The target is dihydroneopterin aldolase from Alphaproteobacteria, an enzyme of folate biosynthesis. The site is a surface of helices and loops where nonpolar side chains lie among acidic ones, and the binder is a 63-residue minibinder with two helices.

Target sequence: MSTVNTLPITDRRFLLQGLDVMVRIGIYDAERLAPQRVIIDVELVLDADSAPQADDVNETLNYDLIRNTVMDIVSRQHFDLQETLARALFDDLALLPDVTGLRVRTAKPDAYDDCETIAYQLSSFD

Starting binder: SDNLTPPERIRERAYYMRIAEVRALILYRLRNLARNDPGGAAVVERMTAAHHRFNAWIRERGR

This is the structural model for those sequences.
Amino acid sequence: MSTVNTLPITDRRFLLQGLDVMVRIGIYDAERLAPQRVIIDVELVLDADSAPQADDVNETLNYDLIRNTVMDIVSRQHFDLQETLARALFDDLALLPDVTGLRVRTAKPDAYDDCETIAYQLSSFD
Amino acid sequence: SDNLTPPERIRERAYYMRIAEVRALILYRLRNLARNDPGGAAVVERMTAAHHRFNAWIRERGR
Repeated sequence: MSTVNTLPITDRRFLLQGLDVMVRIGIYDAERLAPQRVIIDVELVLDADSAPQADDVNETLNYDLIRNTVMDIVSRQHFDLQETLARALFDDLALLPDVTGLRVRTAKPDAYDDCETIAYQLSSFD
Repeated sequence: SDNLTPPERIRERAYYMRIAEVRALILYRLRNLARNDPGGAAVVERMTAAHHRFNAWIRERGR
């Protein structure tokens, strides 16, 4: 009989993937007149040792706050640059508790006819 | 607080996480309101630094 091996859990993340929103963004005149699609991805790295001990919503980060924070930020203003939007998202999402790493990606999927997207990413980890 | 059992420490940390979530919500709204007010922005910046210290403190107590 082989000994039962338990795989260590060394990484926990909440992922908000493919959030499709209309954002006022860009430097061109047409972009200032109407919002465009932006795809937002967020990875929140959590401390592996802080996993909930019981099936209890009070033992975990309220992940509704991830989407709600993003929606509030994208509605605030016109952003000229993806860099500025991504930094605003990063700085506000970094306020959430239990977060040890954060990655934010913004993408303009409709910017070019001949590529899938043009995206910008900020990350505090690999 | 200092003499809590392991299960009591987990519950204490959860309590402080709920407080930290509320503070984060308040701060990002204050940051937005102050974005064109340098005096208000400076206050929010100091509150933000304190909030990050609170989050770090919570992480350490959960261990």

All structures and binding effects here are computed estimates, which only experiments could confirm. Each trial makes one or more replacements in the parent, meaning the best design so far, and is compared with it.

Problem: What does M17F, in the binder's first helix, do to the starting design?

Solution: It is expected to reduce affinity. Binder Met17 rests against target Leu61, Pro97 and Asp98, whereas the phenylalanine variant cannot be placed reliably on the target. A rigid ring may fit this spot less well than a flexible chain.

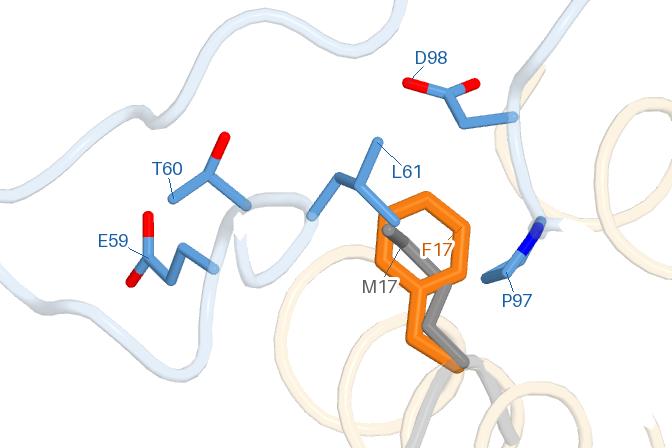
M17F, with the old side chain in gray, the new one in orange, and target Glu59, Thr60, Leu61, Pro97 and Asp98 in blue. Here and below, any dashes link polar atoms that lie close in one sampled model; the text counts only contacts that most of the models share.

Problem: How does N32W, farther along the same helix, fare?

Solution: It ranks higher and becomes the parent. Binder Asn32 touched target Arg76 and formed a hydrogen bond with it. Trp32 gives up the bond but lies against both Arg76 and Gln77 of the target, so its broad ring probably offers these long side chains more surface. Elsewhere, binder Ile10 gains contact with target Glu59, and binder Tyr28 with target Thr69.

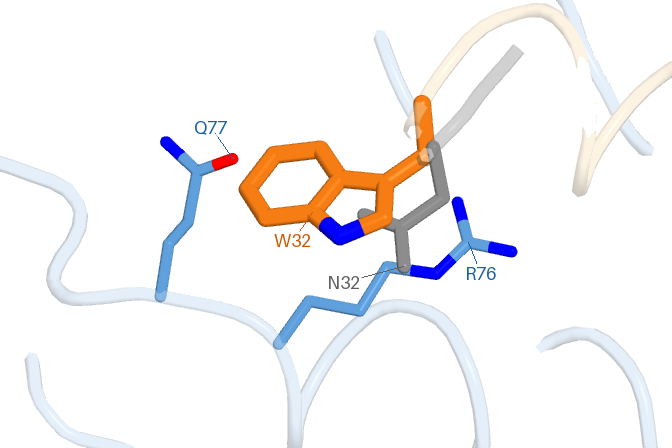
N32W beside target Arg76 and Gln77.

Problem: What happens when L27K puts a positive charge in the first helix?

Solution: The variant ranks far lower. Binder Leu27 only grazes target Leu95, and with lysine the model finds no dependable binding arrangement. So faint a contact does not explain the size of the loss. Perhaps the leucine supports the binder's fold, or a charge is costly so near a nonpolar surface.

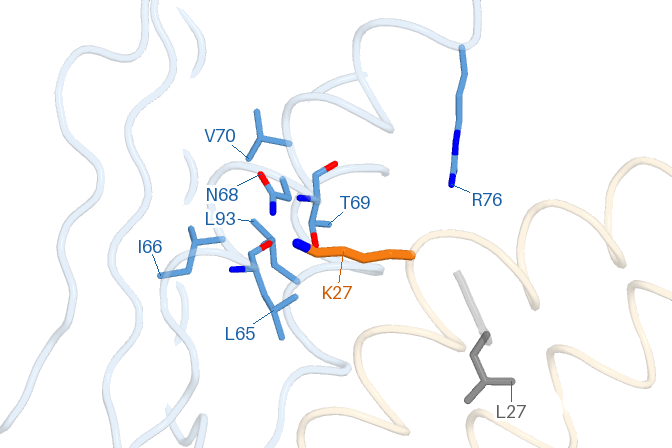
L27K laid onto the parent's pose, with target residues including Leu65, Thr69, Arg76 and Leu93.

Problem: Does P7T, near the start of the first helix, make a difference?

Solution: The ranking is about the same, and the parent stays. Neither proline nor threonine at binder position 7 keeps a lasting contact with the target, which probably explains the indifference.

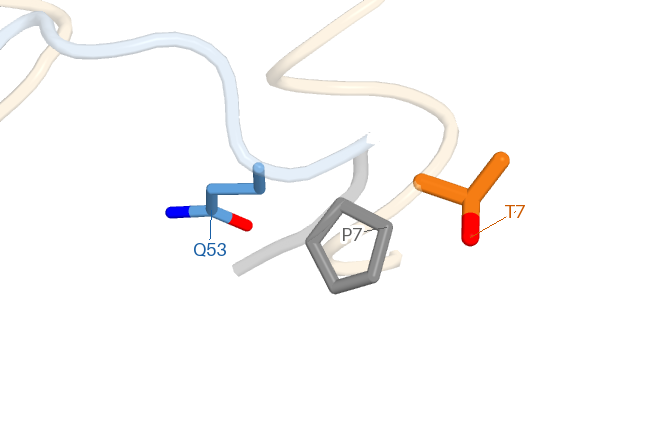
P7T shown with target Gln53.

Problem: What follows from R13D+W32D, which places two aspartates on the first helix?

Solution: The pair is far inferior by the score. In the parent, binder Arg13 forms salt bridges with target Asp47 and Asp98 and touches Ser50, while binder Trp32 covers target Arg76 and Gln77. The variant has no trustworthy pose. An aspartate at position 13 would plausibly be repelled by the acids that welcomed arginine, but the lost ring may contribute too.

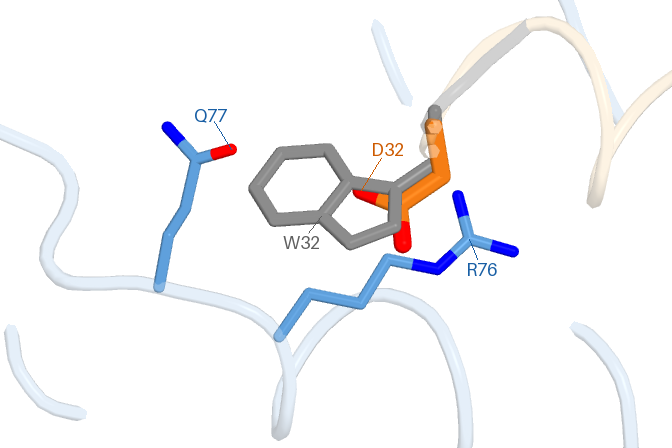
W32D with target Arg76 and Gln77.

Problem: Where does M17R+Y28M, also on the first helix, stand against the parent?

Solution: It ranks far higher, and both replacements are carried forward. Like the methionine before it, binder Arg17 lies along target Pro97 and Asp98, but it adds a salt bridge to Asp98, contact with Thr60 and a hydrogen bond to the backbone of Asn58. Binder Met28 keeps the tyrosine's contacts with target Thr69 and Asp92, and trades those with Asp72 and Arg76, including a hydrogen bond to Asp72, for Leu95 and Leu96. Binder Arg18 also shifts a backbone hydrogen bond from target Asn58 to Val57.

Both replacements look chemically apt, with a flexible cation beside an acid and a flexible nonpolar chain beside leucines, but their shares of the gain cannot be separated.

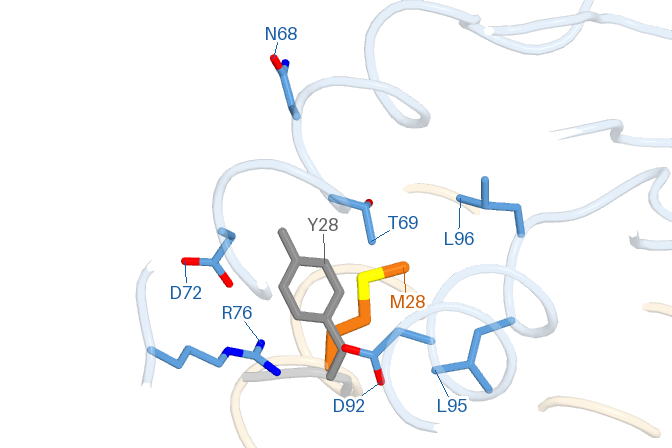
Y28M among target Asn68, Thr69, Asp72, Arg76, Asp92, Leu95 and Leu96.

Problem: Turning to the second helix, what should we expect of T48V+G62Y?

Solution: The pair is expected to enhance affinity, and it joins the parent. Binder Thr48 only brushed target Leu95, whereas valine, similar in shape but nonpolar, settles against it. Binder Tyr62 hardly reaches target Asp49, just like the glycine. Binder Arg31 gains a hydrogen bond to the backbone of target Asp91 and binder His52 meets target Ala94, while binder Leu27 draws away from target Leu95. Better nonpolar packing is a plausible reason, though neither replacement is tested alone.

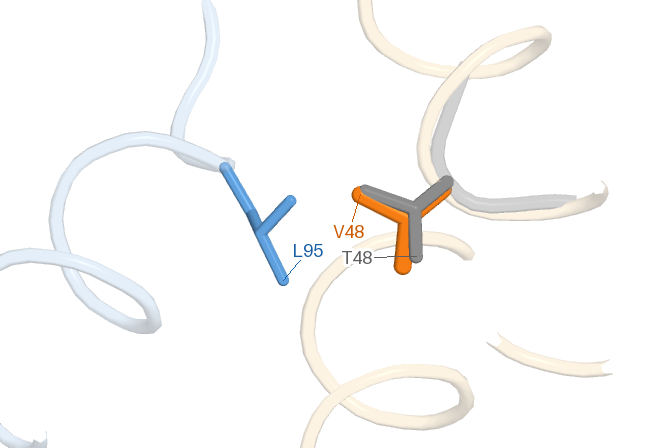
T48V next to target Leu95.

Problem: How does R31Y+H52I, with one replacement in each helix, compare?

Solution: It is inferior by the score. Binder Arg31 had a salt bridge with target Asp92 and a hydrogen bond to the Asp91 backbone, whereas Tyr31 holds no steady contact. Binder His52 leaned on target Ala94 and Leu95, but Ile52 only skims Leu95, and binder Val48 loses that leucine too. A new salt bridge from binder Arg29 to target Asp72 apparently fails to compensate.

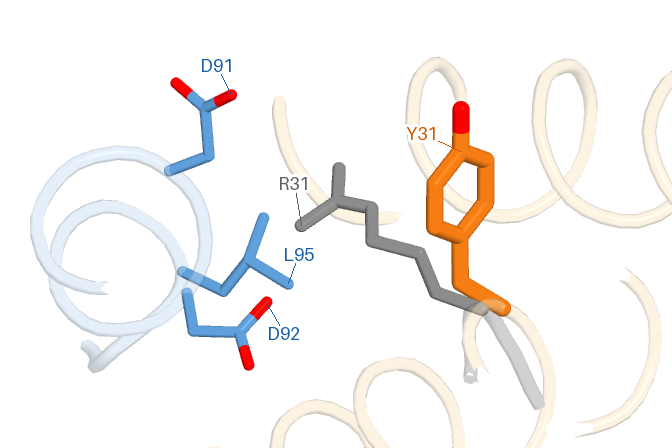
R31Y near target Asp91, Asp92 and Leu95.

Problem: What is the effect of R13Y+A14Q, at neighboring positions in the first helix?

Solution: It is expected to reduce affinity sharply. Binder Tyr13 hydrogen-bonds to target Asp98, but lacks the arginine's salt bridges to Asp47 and Asp98, its bond to the Asp49 backbone and its contact with Ser50. Binder Gln14 reaches target Glu59, where alanine scarcely met Asn58. Although binder Arg17 gains a bond to the backbone of target Thr60, binder Glu21 loses target Leu61 and Asn62, and binder Asn55 loses target Pro97. Removing a cation from an acidic cluster is a likely cause, though Gln14 may share the blame.

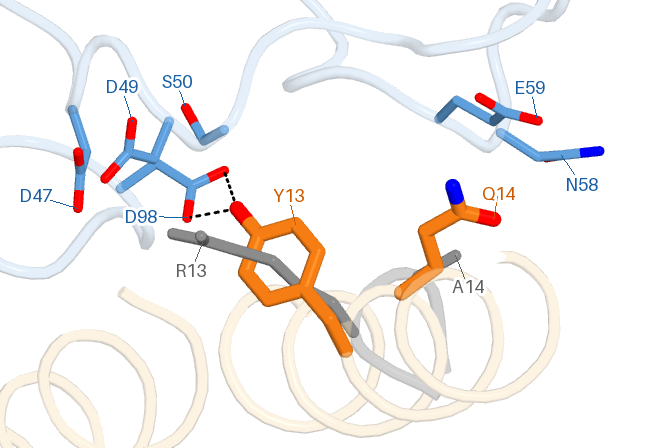
R13Y+A14Q with target Asp47, Asp49, Ser50, Asn58, Glu59 and Asp98.

Problem: What comes of I10R+W32Y, toward opposite ends of the first helix?

Solution: The variant is about level with the parent and is not kept. Binder Arg10 touches target Gln53 as isoleucine did, and turns the contact with target Glu59 into a salt bridge. Binder Tyr32 stays against target Arg76 and bonds to its backbone, but gives up Gln77. Binder Ala14 gains contact with target Asn58, while binder Arg17 and His52 lose packing against target Asp98 and Ala94, respectively. Gains and losses may simply cancel.

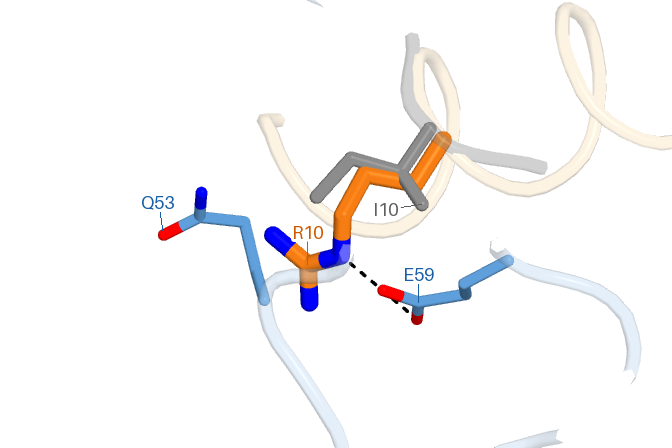
I10R beside target Gln53 and Glu59.

Problem: How does the second helix take H51N+N55Q, which exchanges polar residues for polar ones?

Solution: This variant ranks lower. Binder His51 both pressed against target Leu95 and hydrogen-bonded to its backbone, while the shorter Asn51 hardly reaches it. Binder Gln55 retains the asparagine's bond to that backbone and its contact with target Pro97. Among the shifts elsewhere, binder His52 comes away from target Ala94 and Leu95. A looser hold around Leu95 may be the cost, and either replacement could cause it.

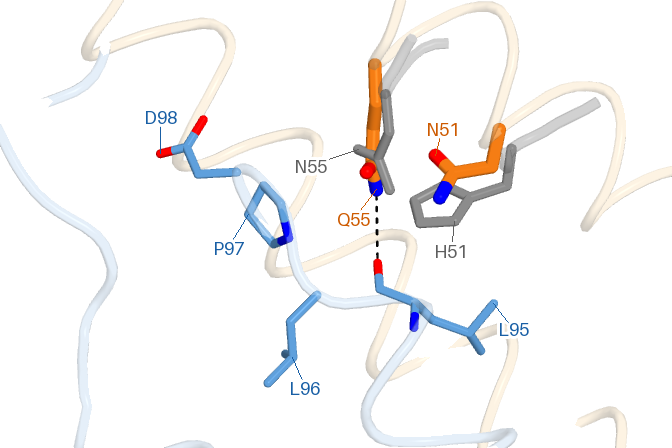
H51N+N55Q along target Leu95, Leu96, Pro97 and Asp98.

Problem: What does E21D+L25E do in the middle of the first helix?

Solution: By the score, it is far inferior. Binder Asp21 still touches target Leu65 and Pro97, but loses the glutamate's contact with Leu61 and its hydrogen bond to the Asn62 backbone. Binder Glu25 sits against target Leu65 as leucine did, now bringing a charge to a nonpolar neighbor. Other losses include the bond from binder Arg17 to the backbone of target Asn58. Shorter reach and a poorly accommodated charge could both matter.

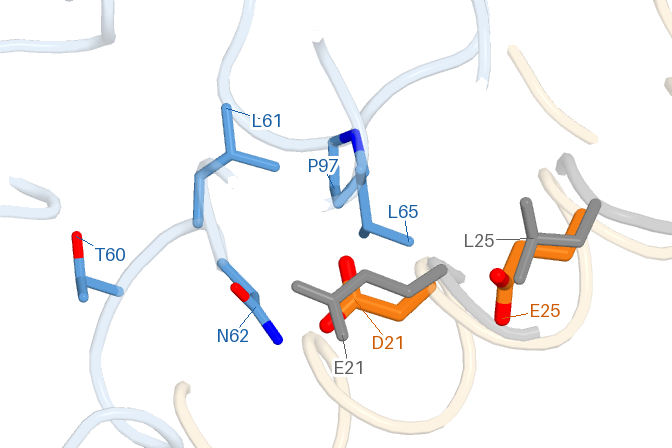
E21D+L25E with target Thr60, Leu61, Asn62, Leu65 and Pro97.

Problem: Where does M28I+N55Q, spanning both helices, fall in the ranking?

Solution: It ranks lower than the parent. Binder Ile28 keeps target Asp92 and bonds to target Arg76 through its own backbone, but loses the methionine's contacts with Thr69, Leu95 and Leu96. Binder Gln55 bonds to the target backbone at Leu95, Leu96 and Asp98, yet leaves Pro97, as does binder Ala20. Binder Glu21 also loses target Leu61 and Asn62. The branched isoleucine may lack the reach of methionine, and added hydrogen bonds do not seem to repay the lost packing.

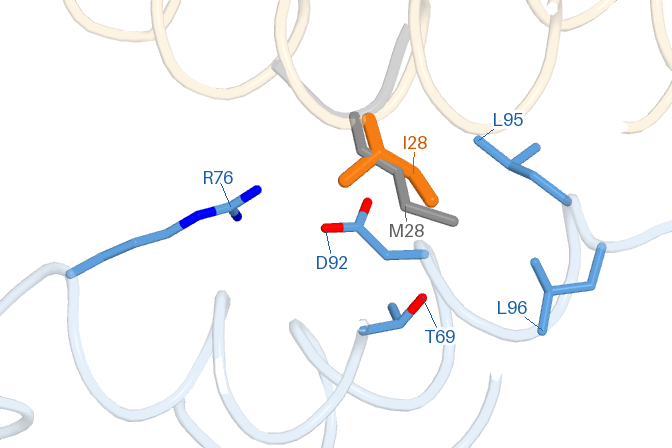
M28I among target Thr69, Arg76, Asp92, Leu95 and Leu96.

Problem: What about R63S, in the loop at the binder's C terminus?

Solution: Predicted affinity is essentially unchanged, so the parent stays. Binder Arg63 formed salt bridges with target Asp47 and Asp49 in the starting design, but in this parent it merely grazes Asp49. Serine does the same, so there seems to be little to lose.

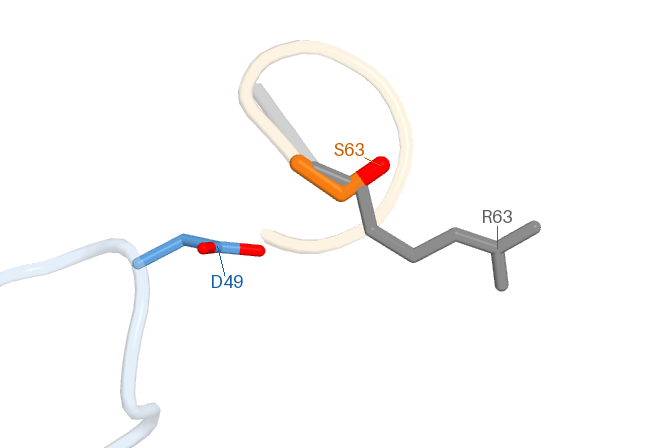
R63S near target Asp49.

Problem: How do W32D+N55Q behave when combined?

Solution: Together they are expected to reduce affinity. Binder Asp32 touches target Arg76 and forms a salt bridge with it, but lacks the tryptophan's contact with Gln77. Binder Gln55 bonds to the backbone of target Leu95 and Leu96 and leaves Pro97. Despite some new contacts elsewhere, binder Ala20 again loses target Pro97, and binder Glu21 loses target Leu61 and Asn62. A new charge pair apparently does not make up for these losses.

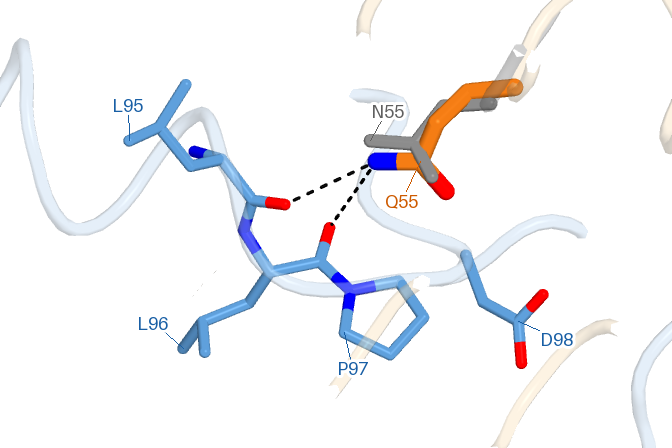
N55Q with target Leu95, Leu96, Pro97 and Asp98.

Problem: What results from R18K+R31P in the first helix?

Solution: The design is inferior by the score. Binder Arg18 hydrogen-bonded to the backbone of target Val57 and Thr60, and binder Arg31 engaged target Asp91 and Asp92. Neither new residue keeps a stable contact, and binder Trp32 parts from target Arg76 and Gln77. Lysine preserves the charge but not arginine's forked set of hydrogen-bond donors, and proline may distort the helix next to the tryptophan.

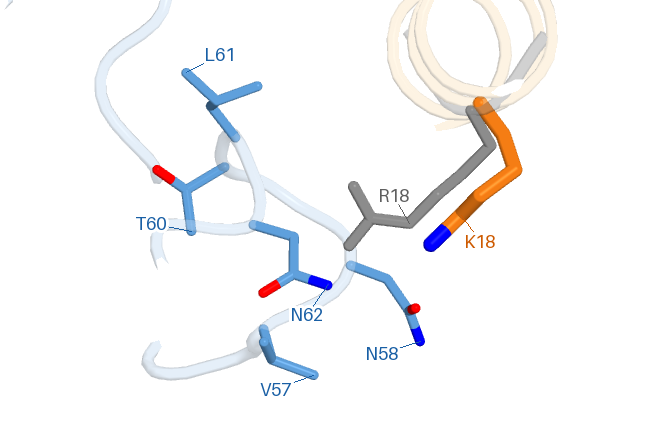
R18K beside target Val57, Asn58, Thr60, Leu61 and Asn62.

Problem: Which way does E21D+R59I, one replacement per helix, move the design?

Solution: It ranks lower. Binder Asp21 again keeps target Leu65 and Pro97 while missing Leu61 and the Asn62 backbone. Binder Ile59 retains the arginine's contact with target Asp47 and adds Asp98. The repeated pattern suggests that glutamate's extra length matters, although removing a positive charge near the target's acids could also count.

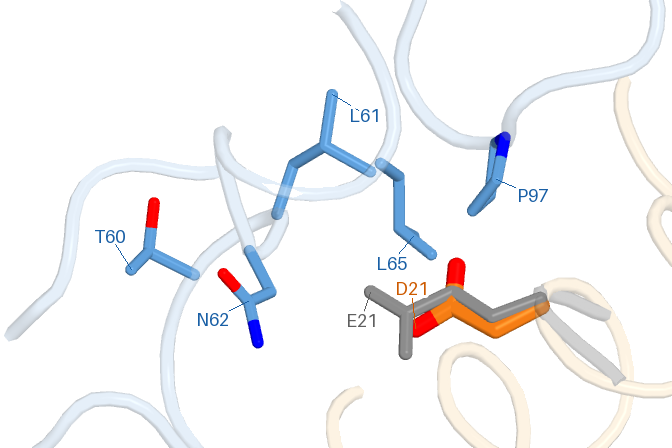
E21D with target Thr60, Leu61, Asn62, Leu65 and Pro97.

Problem: And how does W32Y+N55Q compare with the parent?

Solution: It is expected to reduce affinity. Binder Tyr32 again touches target Arg76 and bonds to its backbone without reaching Gln77. Binder Gln55 keeps the bond to the backbone of target Leu95 but loses Pro97. Since W32Y was tolerated alongside I10R, and every variant carrying N55Q ranks lower, suspicion falls on the longer glutamine, though it is not tested alone.

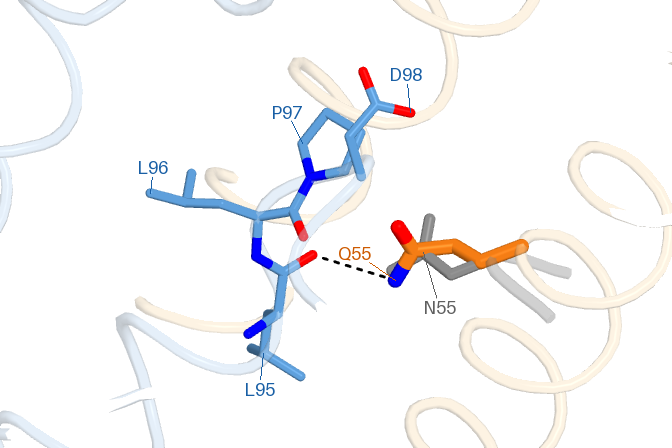
N55Q beside target Leu95, Leu96, Pro97 and Asp98.

Problem: What happens when R63A trims the binder's terminal side chain to a methyl group?

Solution: The variant is about equal by the score and is not kept. Like arginine, binder Ala63 makes only glancing contact with target Asp49. Taken with the serine variant, this suggests that the side chain here contributes little.

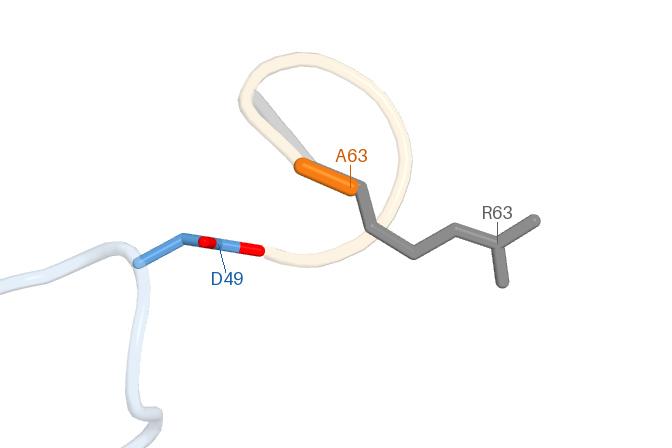
R63A near target Asp49.

The best design overall carries M17R+Y28M+N32W+T48V+G62Y. It ranks far higher than the start, and its interface is predicted with confidence.

Final binder: SDNLTPPERIRERAYYRRIAEVRALILMRLRWLARNDPGGAAVVERMVAAHHRFNAWIRERYR

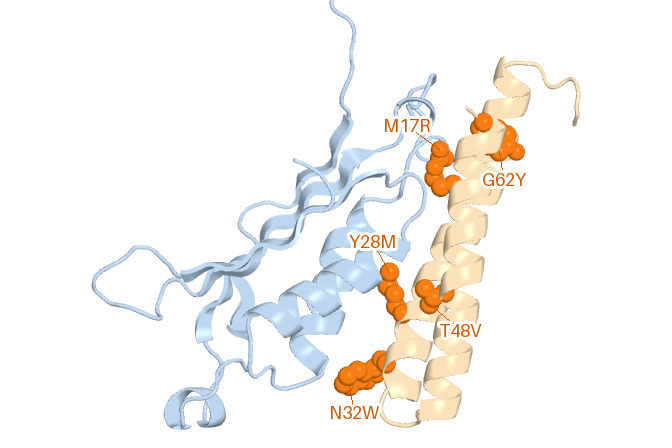
The whole final complex, with the target in pale blue, the binder in pale orange and the side chains that differ from the start as orange spheres.

What, then, does this target want from a binder? The predictions favor close packing around target Leu95, Leu96 and Pro97. The binder supplies it with small alanines at 20 and 24, a flexible methionine at 28 and a nonpolar valine at 48. Binder His52 adds to this cover, while His51 and Asn55 combine packing with hydrogen bonds to the backbone of target Leu95. Nearby, the favored binder has a leucine at 25 against target Leu65 and a glutamate at 21, long enough to reach the backbone of target Asn62.

Around this center, the predictions favor arginines at binder positions 13, 17 and 31 to pair with target Asp47, Asp98 and Asp92, and another at 18 to bond to the target's loop backbone. They also favor an aromatic ring at 32 against target Arg76, where tryptophan has the support of a single replacement. Most other preferences rest on paired replacements and are less certain. Binder positions 7 and 63 tolerate the changes tried.

The predictions argue against removing the positive charge at 13 or 31, placing a rigid ring at 17, or putting a charge in place of the leucines at 25 and 27. Even conservative replacements deserve caution, since variants with Lys18, Asp21, Ile28, Asn51 or Gln55 in the binder all rank lower, which suggests that reach and shape matter here as well as chemical class.